Mutations in a designed minibinder against Frankiaceae Cas2

The target is the CRISPR-associated endonuclease Cas2 from Frankiaceae.

Target sequence: MTEPDGRFLVSFDVSSDRRRRKVATALERHGPKVLRSVYDLDLSVGRLDRLAARLTGLVEPDDHIVIVPYCPRCRQ

Starting binder sequence: QEFTTKNGKMIMEKKEKEGGGIEITGTFRLNANKKKPDEDILEIFLKYERIGDFAALTLSVGKSKNPKKLLKKYKKEIAAAVKKFLKFVRENQ

The predicted pose of the binder on its target:
Amino acid sequence: MTEPDGRFLVSFDVSSDRRRRKVATALERHGPKVLRSVYDLDLSVGRLDRLAARLTGLVEPDDHIVIVPYCPRCRQ
Amino acid sequence: QEFTTKNGKMIMEKKEKEGGGIEITGTFRLNANKKKPDEDILEIFLKYERIGDFAALTLSVGKSKNPKKLLKKYKKEIAAAVKKFLKFVRENQ
């Protein structure tokens, strides 16, 4: 009941080509690439939780992933 | 607030910034060898920041001798910690 869809921008800085490809594969199921290493996603809250957990398993030291939620008004 | 798993513990904190922003952090420390933890420590850092209409969630991993091994072996506990952190963010922003 309280799990509305959301809109997110995901940017990643991952040093390994293999891990970078895995991150991109995980993201592209949920929305398009809009810049190099940046994806624009539509996700429910539950899917965001699962995606964030999967992405955390793909980062290693010196990598990072940033997820930026759109404000609710901006995505209307 | 604390969240505990079989092999790890996460401490979550909220800070209010000067100027009205917020920062919510979670540090999940996984220690798979209770007696000799030097090769079996993994830290996962989760940070949520909100400043005005802008918010960002950052995921990162601290130094570890075998991060790939530990991330794979303990992925369920890590997923639980990430989910708990995101719930804490939703309740405290």

All structures and binding effects described here are computed by structure prediction, and none has been measured in the laboratory.

(1) The first candidate mutates Val82 to Ser in the binder's helix, where the valine rests against Ala52, Ala53 and Thr56 of a target helix. It is predicted to bind worse than the starting design, which remains the parent sequence. The complex is no longer modelled with confidence. Valine suits a patch rich in methyl groups, and the smaller, polar serine probably covers it poorly.

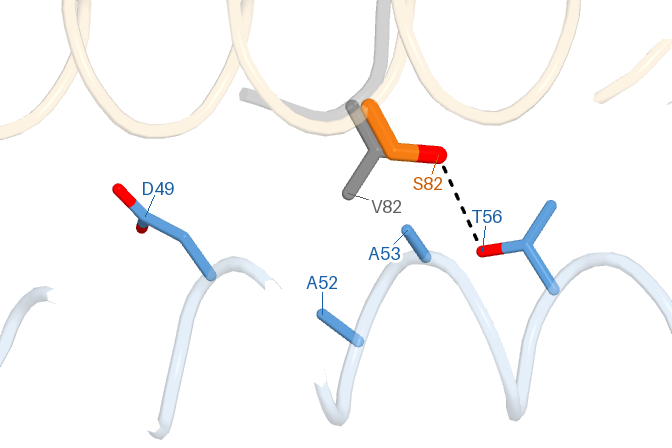
Val82 to Ser beside target Asp49, Ala52, Ala53 and Thr56, with the old side chain gray, the new one orange and target residues blue, as in all close-ups. These views use one predicted model apiece and draw its polar contacts as dashes; the description keeps to bonds found in a majority of the models.

(2) Ser60 to Gly alters the binder's fifth strand, at a residue that only grazes target Val59, Asp63 and His64. The mutation is predicted to be tolerated, with no clear gain, and is not retained. Glycine makes no consistent target contact, suggesting that the serine side chain contributes little.

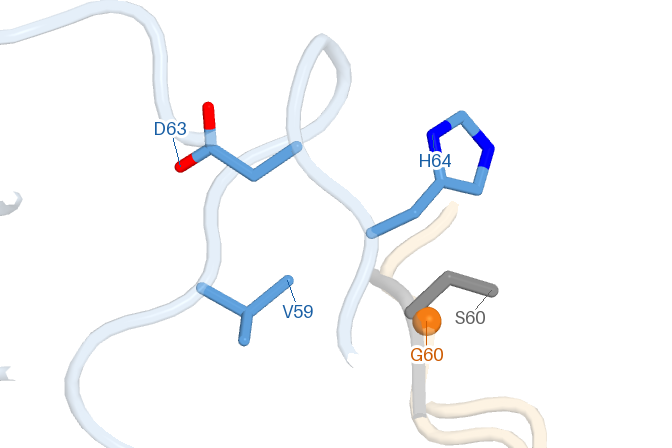
Ser60 to Gly, with target Val59, Asp63 and His64.

(3) Leu86 to Ile changes a binder helix residue that lies against target Asp49. The candidate underperforms in silico and is dropped. No reliable binding geometry emerges. The two side chains are the same size, so shape may matter: isoleucine branches next to the backbone, reaches differently and is somewhat less favorable in a helix.

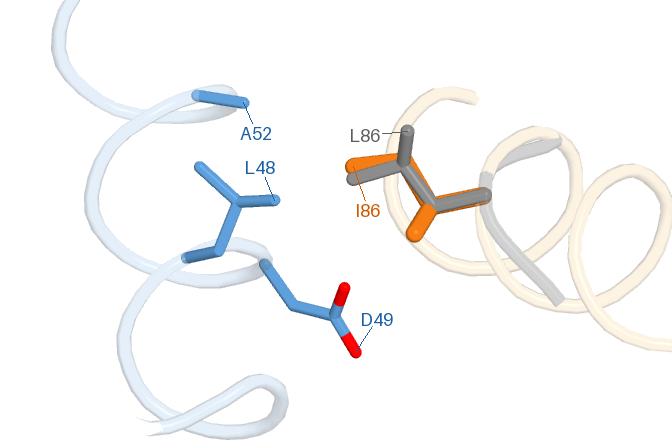
Leu86 to Ile, with target Leu48, Asp49 and Ala52.

(4) Val82 to Arg returns to the binder position facing target Ala52, Ala53 and Thr56. Binding is predicted to be worse, and the parent sequence stands. The binder's placement becomes uncertain. Taken with the serine result, this suggests that the site prefers a compact hydrophobic group to a polar one, whether short or long.

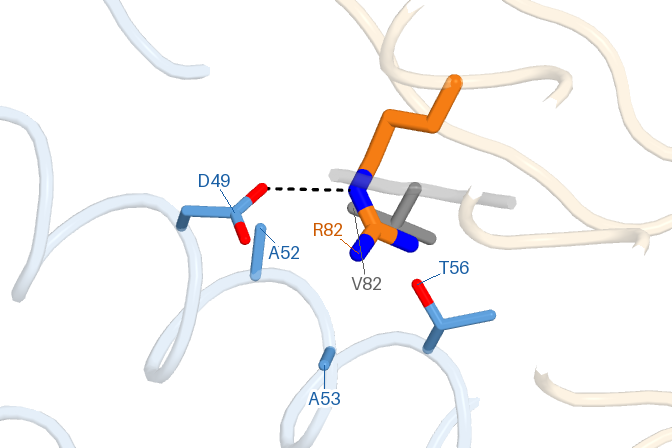
Val82 to Arg, with target Asp49, Ala52, Ala53 and Thr56.

(5) Ala55 to Pro and Ala56 to Val are made together in the binder's fifth strand. Ala55 contacts target Pro69, while Ala56 brushes the target strand from Val66 to Pro69. The pair is predicted to be damaging and is discarded. The model finds no dependable docking arrangement. Proline lacks an amide hydrogen and may distort the strand near its pairing with the target, although the valine could also be responsible.

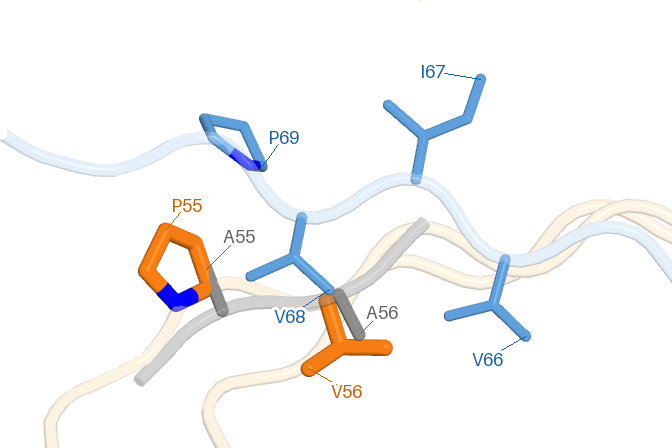
Ala55 to Pro and Ala56 to Val, with target Val66, Ile67, Val68 and Pro69.

(6) This candidate combines Ala79 to Leu with Leu86 to Ala in the binder's helix. Ala79 lightly touches target Ala53, and Leu86 meets target Asp49. It is predicted to bind far worse, so neither mutation is kept. The interface cannot be modelled reliably. Added bulk at 79 may crowd the target helix while lost bulk at 86 leaves a gap, but the effects are not separated.

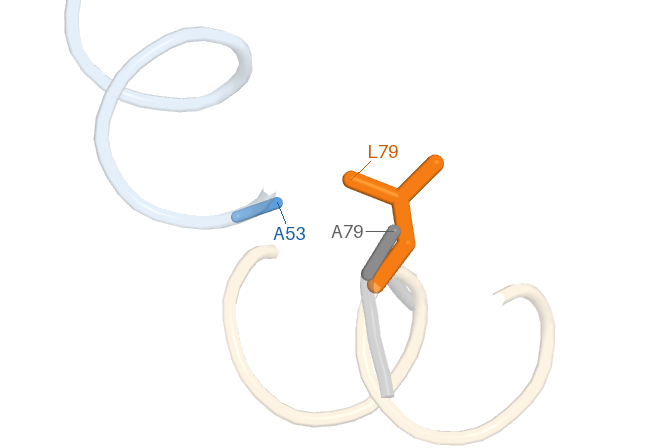
Ala79 to Leu, with target Ala53.

(7) Leu57 to Trp is paired with Leu71 to Trp. In the binder's fifth strand, Leu57 touches target Ile67 and forms a backbone hydrogen bond with it, while helical Leu71 sits against target Gly57. The candidate underperforms by a wide margin in silico and is set aside. Its position on the target is unresolved. One or both indole rings are probably too large for the space the leucines occupy.

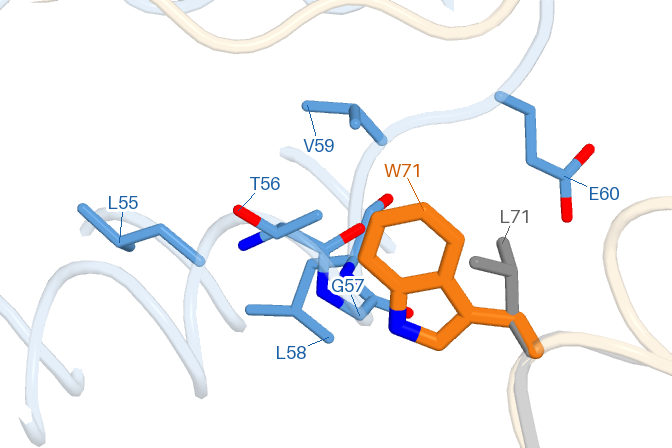
Leu71 to Trp, overlaid on the parent's pose, with target residues Leu55 to Glu60.

(8) Asp53 to Glu lengthens a binder loop residue that has marginal contact with target Cys71. Predicted binding is essentially unchanged, and the parent sequence is kept. The glutamate has no stable target partner, and binder Phe54 loses its contact with target Val68. This edge of the interface appears to matter little.

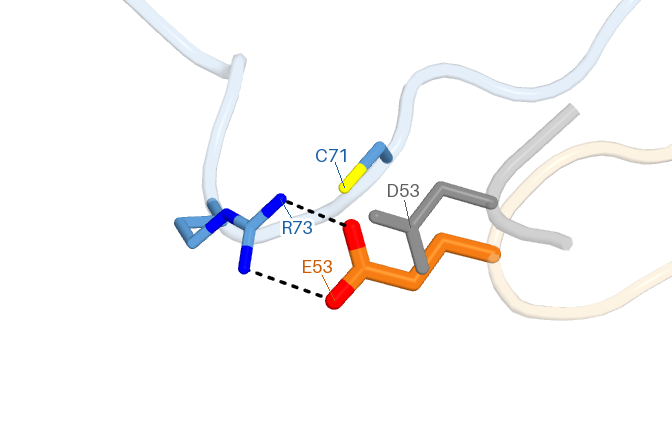
Asp53 to Glu, with target Cys71 and Arg73.

(9) Ile78 to Phe and Lys83 to Glu both fall in the binder's helix, where Ile78 contacts target Thr56 and Lys83 lies along target Asp49. Together they are predicted to be severely damaging and are rejected. No trustworthy complex is obtained. Glutamate would bring a negative charge close to Asp49, and phenylalanine may crowd Thr56; either could account for the result.

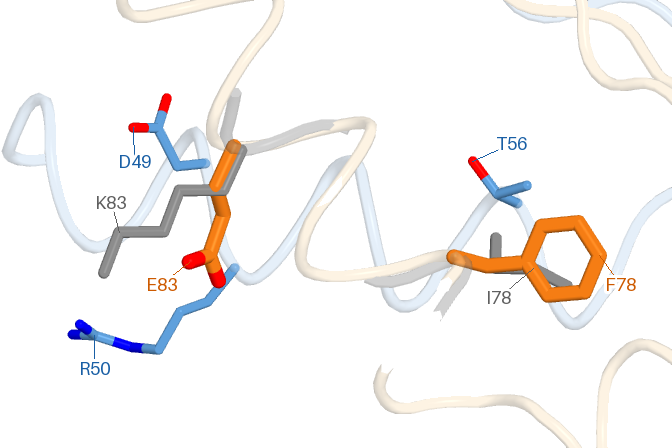
Ile78 to Phe and Lys83 to Glu, with target Asp49, Arg50 and Thr56.

(10) Glu16 to Leu, in the binder's second strand, accompanies Leu42 to Lys in its fourth. Neither original residue has a persistent target contact. The candidate is predicted to bind better and becomes the parent sequence. Leu16 stays off the target, while Lys42 just reaches target Pro61. Binder Lys63 also gains contact with that proline, and binder Phe54 loses target Val68. A more positive binder may suit the acidic target loop containing Glu60 and Asp63, but these small contact changes do not establish the cause.

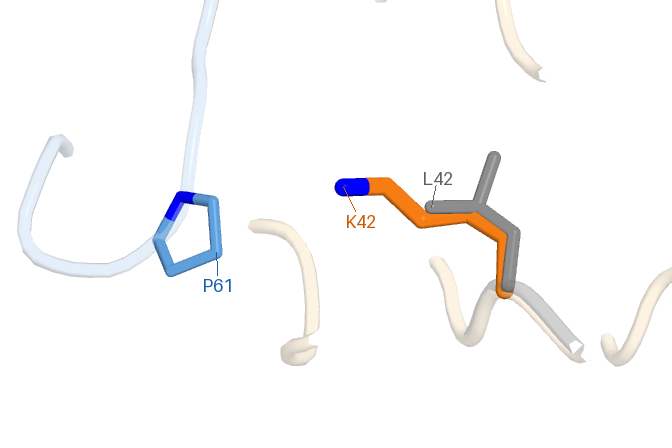
Leu42 to Lys, with target Pro61.

(11) The next mutations are Leu59 to Ile and Leu86 to Tyr. Binder Leu59, in the fifth strand, contacts target Ala52 and Ile65 and is hydrogen bonded to Ile65 through the backbone; binder Leu86 contacts target Asp49. The combination underperforms in silico and is not carried forward. Ile59 keeps the backbone bond but lies against target Ala52 and Thr56, and Tyr86 meets target Val45 instead of Asp49. The salt bridge from binder Arg90 to Asp49 disappears, as do the contacts of binder Val82 with Thr56 and binder Pro67 with target Pro61. The bulky tyrosine may displace the helix, though it is not tested alone.

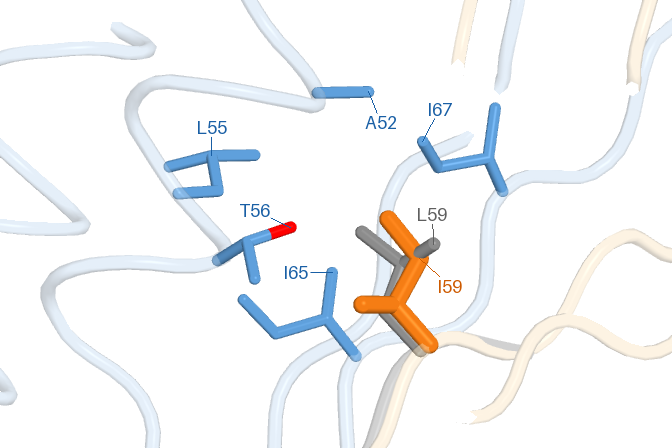
Leu59 to Ile, with target Ala52, Leu55, Thr56, Ile65 and Ile67.

(12) Val61 to Ala trims a residue in the binder's fifth strand that sits against the target loop at Val59, Glu60 and Pro61. This candidate is predicted to bind far better and replaces the parent sequence. Ala61 still touches Val59 and Glu60, although both it and binder Pro67 lose contact with target Pro61. Binder Lys42 now forms a salt bridge with Glu60, and binder Leu59 reaches target Leu55. The smaller side chain probably lets the binder settle into a better fit around the loop.

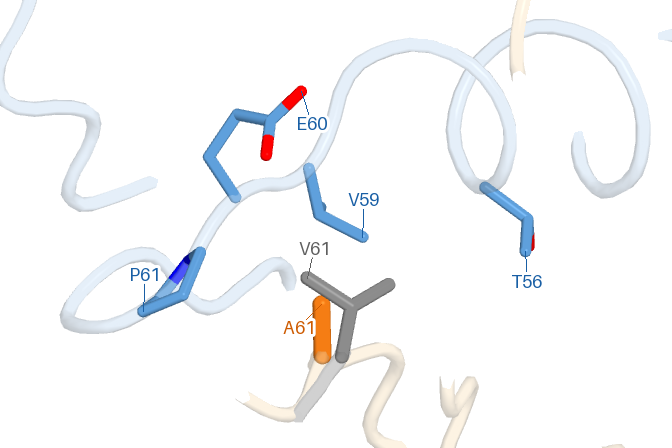
Val61 to Ala, with target Thr56, Val59, Glu60 and Pro61.

(13) Ala55 to Met and Leu57 to Glu alter the binder strand where Ala55 meets target Pro69 and Leu57 pairs with target Ile67. Predicted binding is far worse, and the parent sequence is unchanged. The model cannot place the binder with any certainty. A carboxylate against the hydrophobic Ile67 is a plausible cause, with the larger methionine a possible contributor.

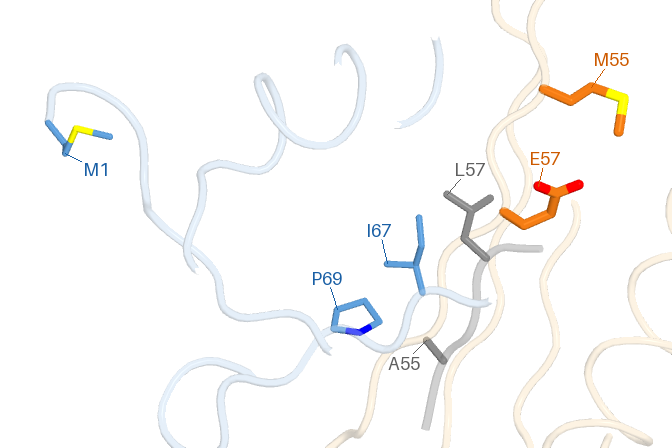
Ala55 to Met and Leu57 to Glu, with target Met1, Ile67 and Pro69.

(14) Gly19 to Lys changes a binder loop residue with no regular target contact, and Ala55 to Ser changes the strand residue against target Pro69. The pair is predicted to be advantageous and enters the parent sequence. Lys19 makes no lasting contact either, and Ser55 only skims target Val68 and Pro69. The contacts do not explain the gain, which cannot be assigned to either mutation.

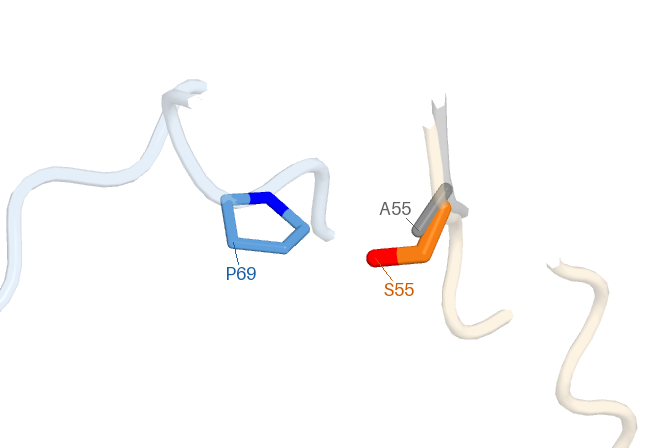
Ala55 to Ser, with target Pro69.

(15) Ile44 to Thr is combined with Leu59 to Lys. Ile44, in the binder's fourth strand, touches target Thr56, while Leu59 lies against target Leu55 and Ile65 and pairs with the Ile65 backbone. The candidate underperforms heavily in silico and is discarded. No convincing bound arrangement remains. Both mutations make hydrophobic contacts more polar, and burying a lysine charge between the target's helix and strand is likely to be costly.

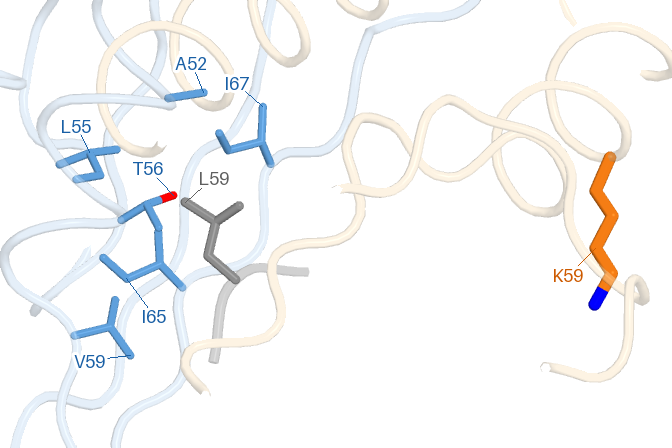
Leu59 to Lys, overlaid on the parent's pose, with target Ala52, Leu55, Thr56, Val59, Ile65 and Ile67.

(16) Ala61 to Gln enlarges the binder residue facing target Val59 and Glu60. The mutation is predicted to be strongly damaging, so alanine stays. Gln61 keeps both contacts and adds a hydrogen bond to the Val59 backbone. However, binder Lys42 loses the hydrogen bond it makes to that backbone in the parent, along with its salt bridge to Glu60. Alanine thus fares better than both valine and glutamine, probably because it leaves room for the lysine to engage the loop.

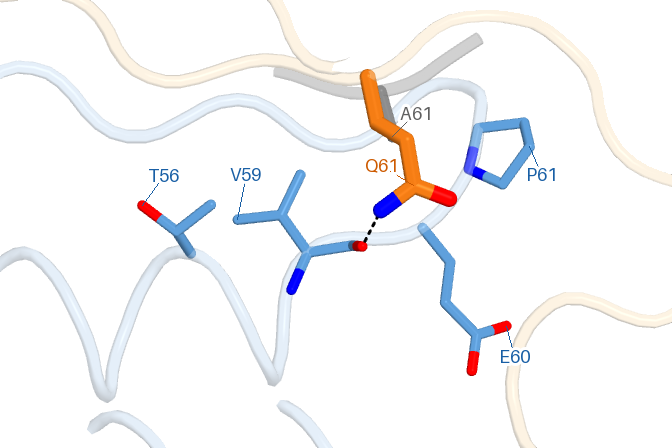
Ala61 to Gln, with target Thr56, Val59, Glu60 and Pro61.

(17) Leu59 to Ile is now tried with Ser64 to Gln. Binder Leu59 contacts target Leu55 and Ile65, and Ser64, in a binder loop, hydrogen bonds to target Glu60 and touches Pro61. The candidate performs about as well as the parent in silico and is not adopted. Ile59 retains the backbone bond to Ile65, but its side chain shifts to target Ala52, Thr56 and Val59. Gln64 keeps the hydrogen bond and also rests against Glu60, and binder Ala61 gains target Pro61. These gains may offset the loss of the Lys42 salt bridge and of the contacts from binder Pro67 to Glu60 and binder Leu71 to target Gly57. Tolerance of isoleucine here also casts suspicion on the tyrosine in candidate 11.

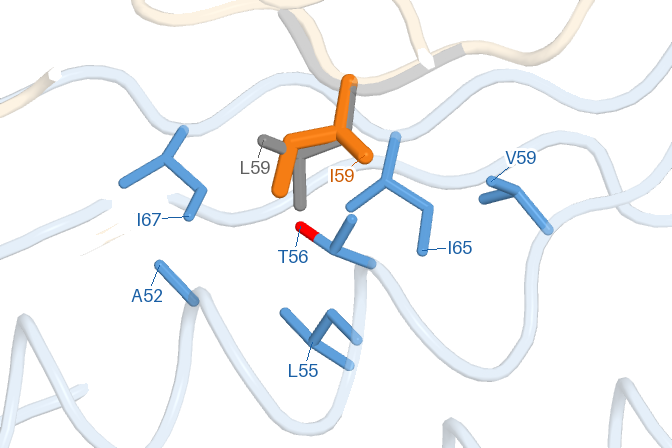
Leu59 to Ile, with target Ala52, Leu55, Thr56, Val59, Ile65 and Ile67.

(18) Lys42 to Glu and Ile44 to Tyr both lie in the binder's fourth strand. Lys42 engages target Glu60 and the Val59 backbone, and Ile44 touches target Thr56. The candidate is predicted to bind worse and is not kept. Tyr44 still meets Thr56, whereas Glu42 makes no sustained target contact. Charge reversal beside Glu60 is the likelier cause, although a cost from the tyrosine is not excluded.

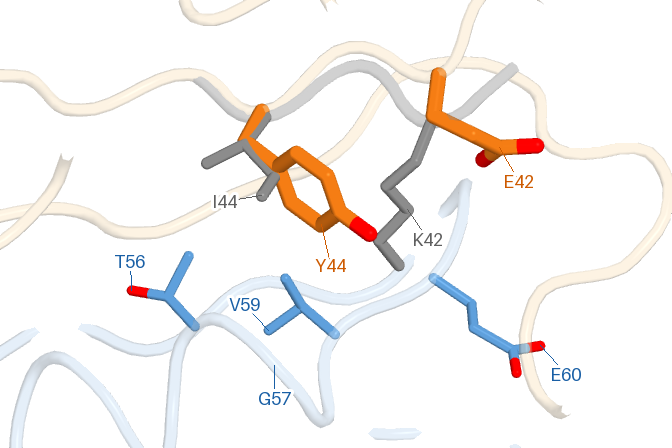
Lys42 to Glu and Ile44 to Tyr, with target Thr56, Gly57, Val59 and Glu60.

The best design is candidate 14, which carries Glu16 to Leu, Gly19 to Lys, Leu42 to Lys, Ala55 to Ser and Val61 to Ala. It is predicted to bind far better than the starting design, and its interface is modelled with confidence.

Final binder sequence: QEFTTKNGKMIMEKKLKEKGGIEITGTFRLNANKKKPDEDIKEIFLKYERIGDFSALTLSAGKSKNPKKLLKKYKKEIAAAVKKFLKFVRENQ

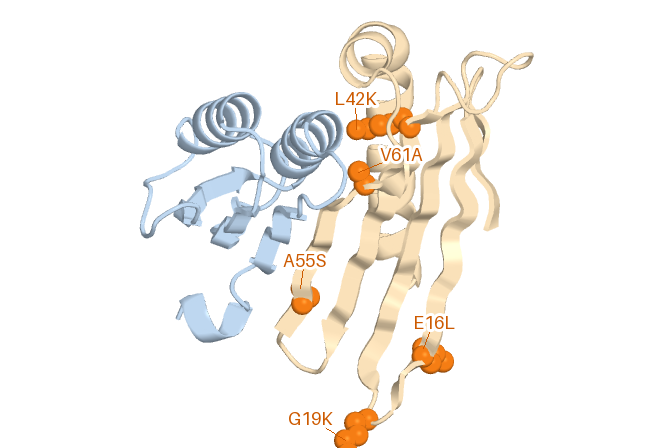
The final complex, with the target pale blue, the binder pale orange and side chains that differ from the start shown as orange spheres.

Against this target, the predictions favor a binder strand that pairs with the backbone of target Ile65 and Ile67, using aliphatic residues at binder positions 57 and 59. Along the target helix, they favor compact hydrophobic side chains: Val82 against target Ala52, Ala53 and Thr56, Ile44 against Thr56, Leu71 against Gly57, and Leu86 against Asp49, which also forms a salt bridge with binder Arg90. At the target's Val59 to Pro61 loop, they favor a small residue at binder position 61, a lysine at 42 and a hydrogen-bond donor to Glu60 at 64.

The predictions disfavor polar residues at binder position 82, isoleucine at 86 and the larger side chains tried at 61. On the weaker evidence of paired mutations, they also argue against charges at 57 or 59, large aromatics at the closely fitted hydrophobic positions, proline in the pairing strand, and acidic residues facing target Asp49 or Glu60.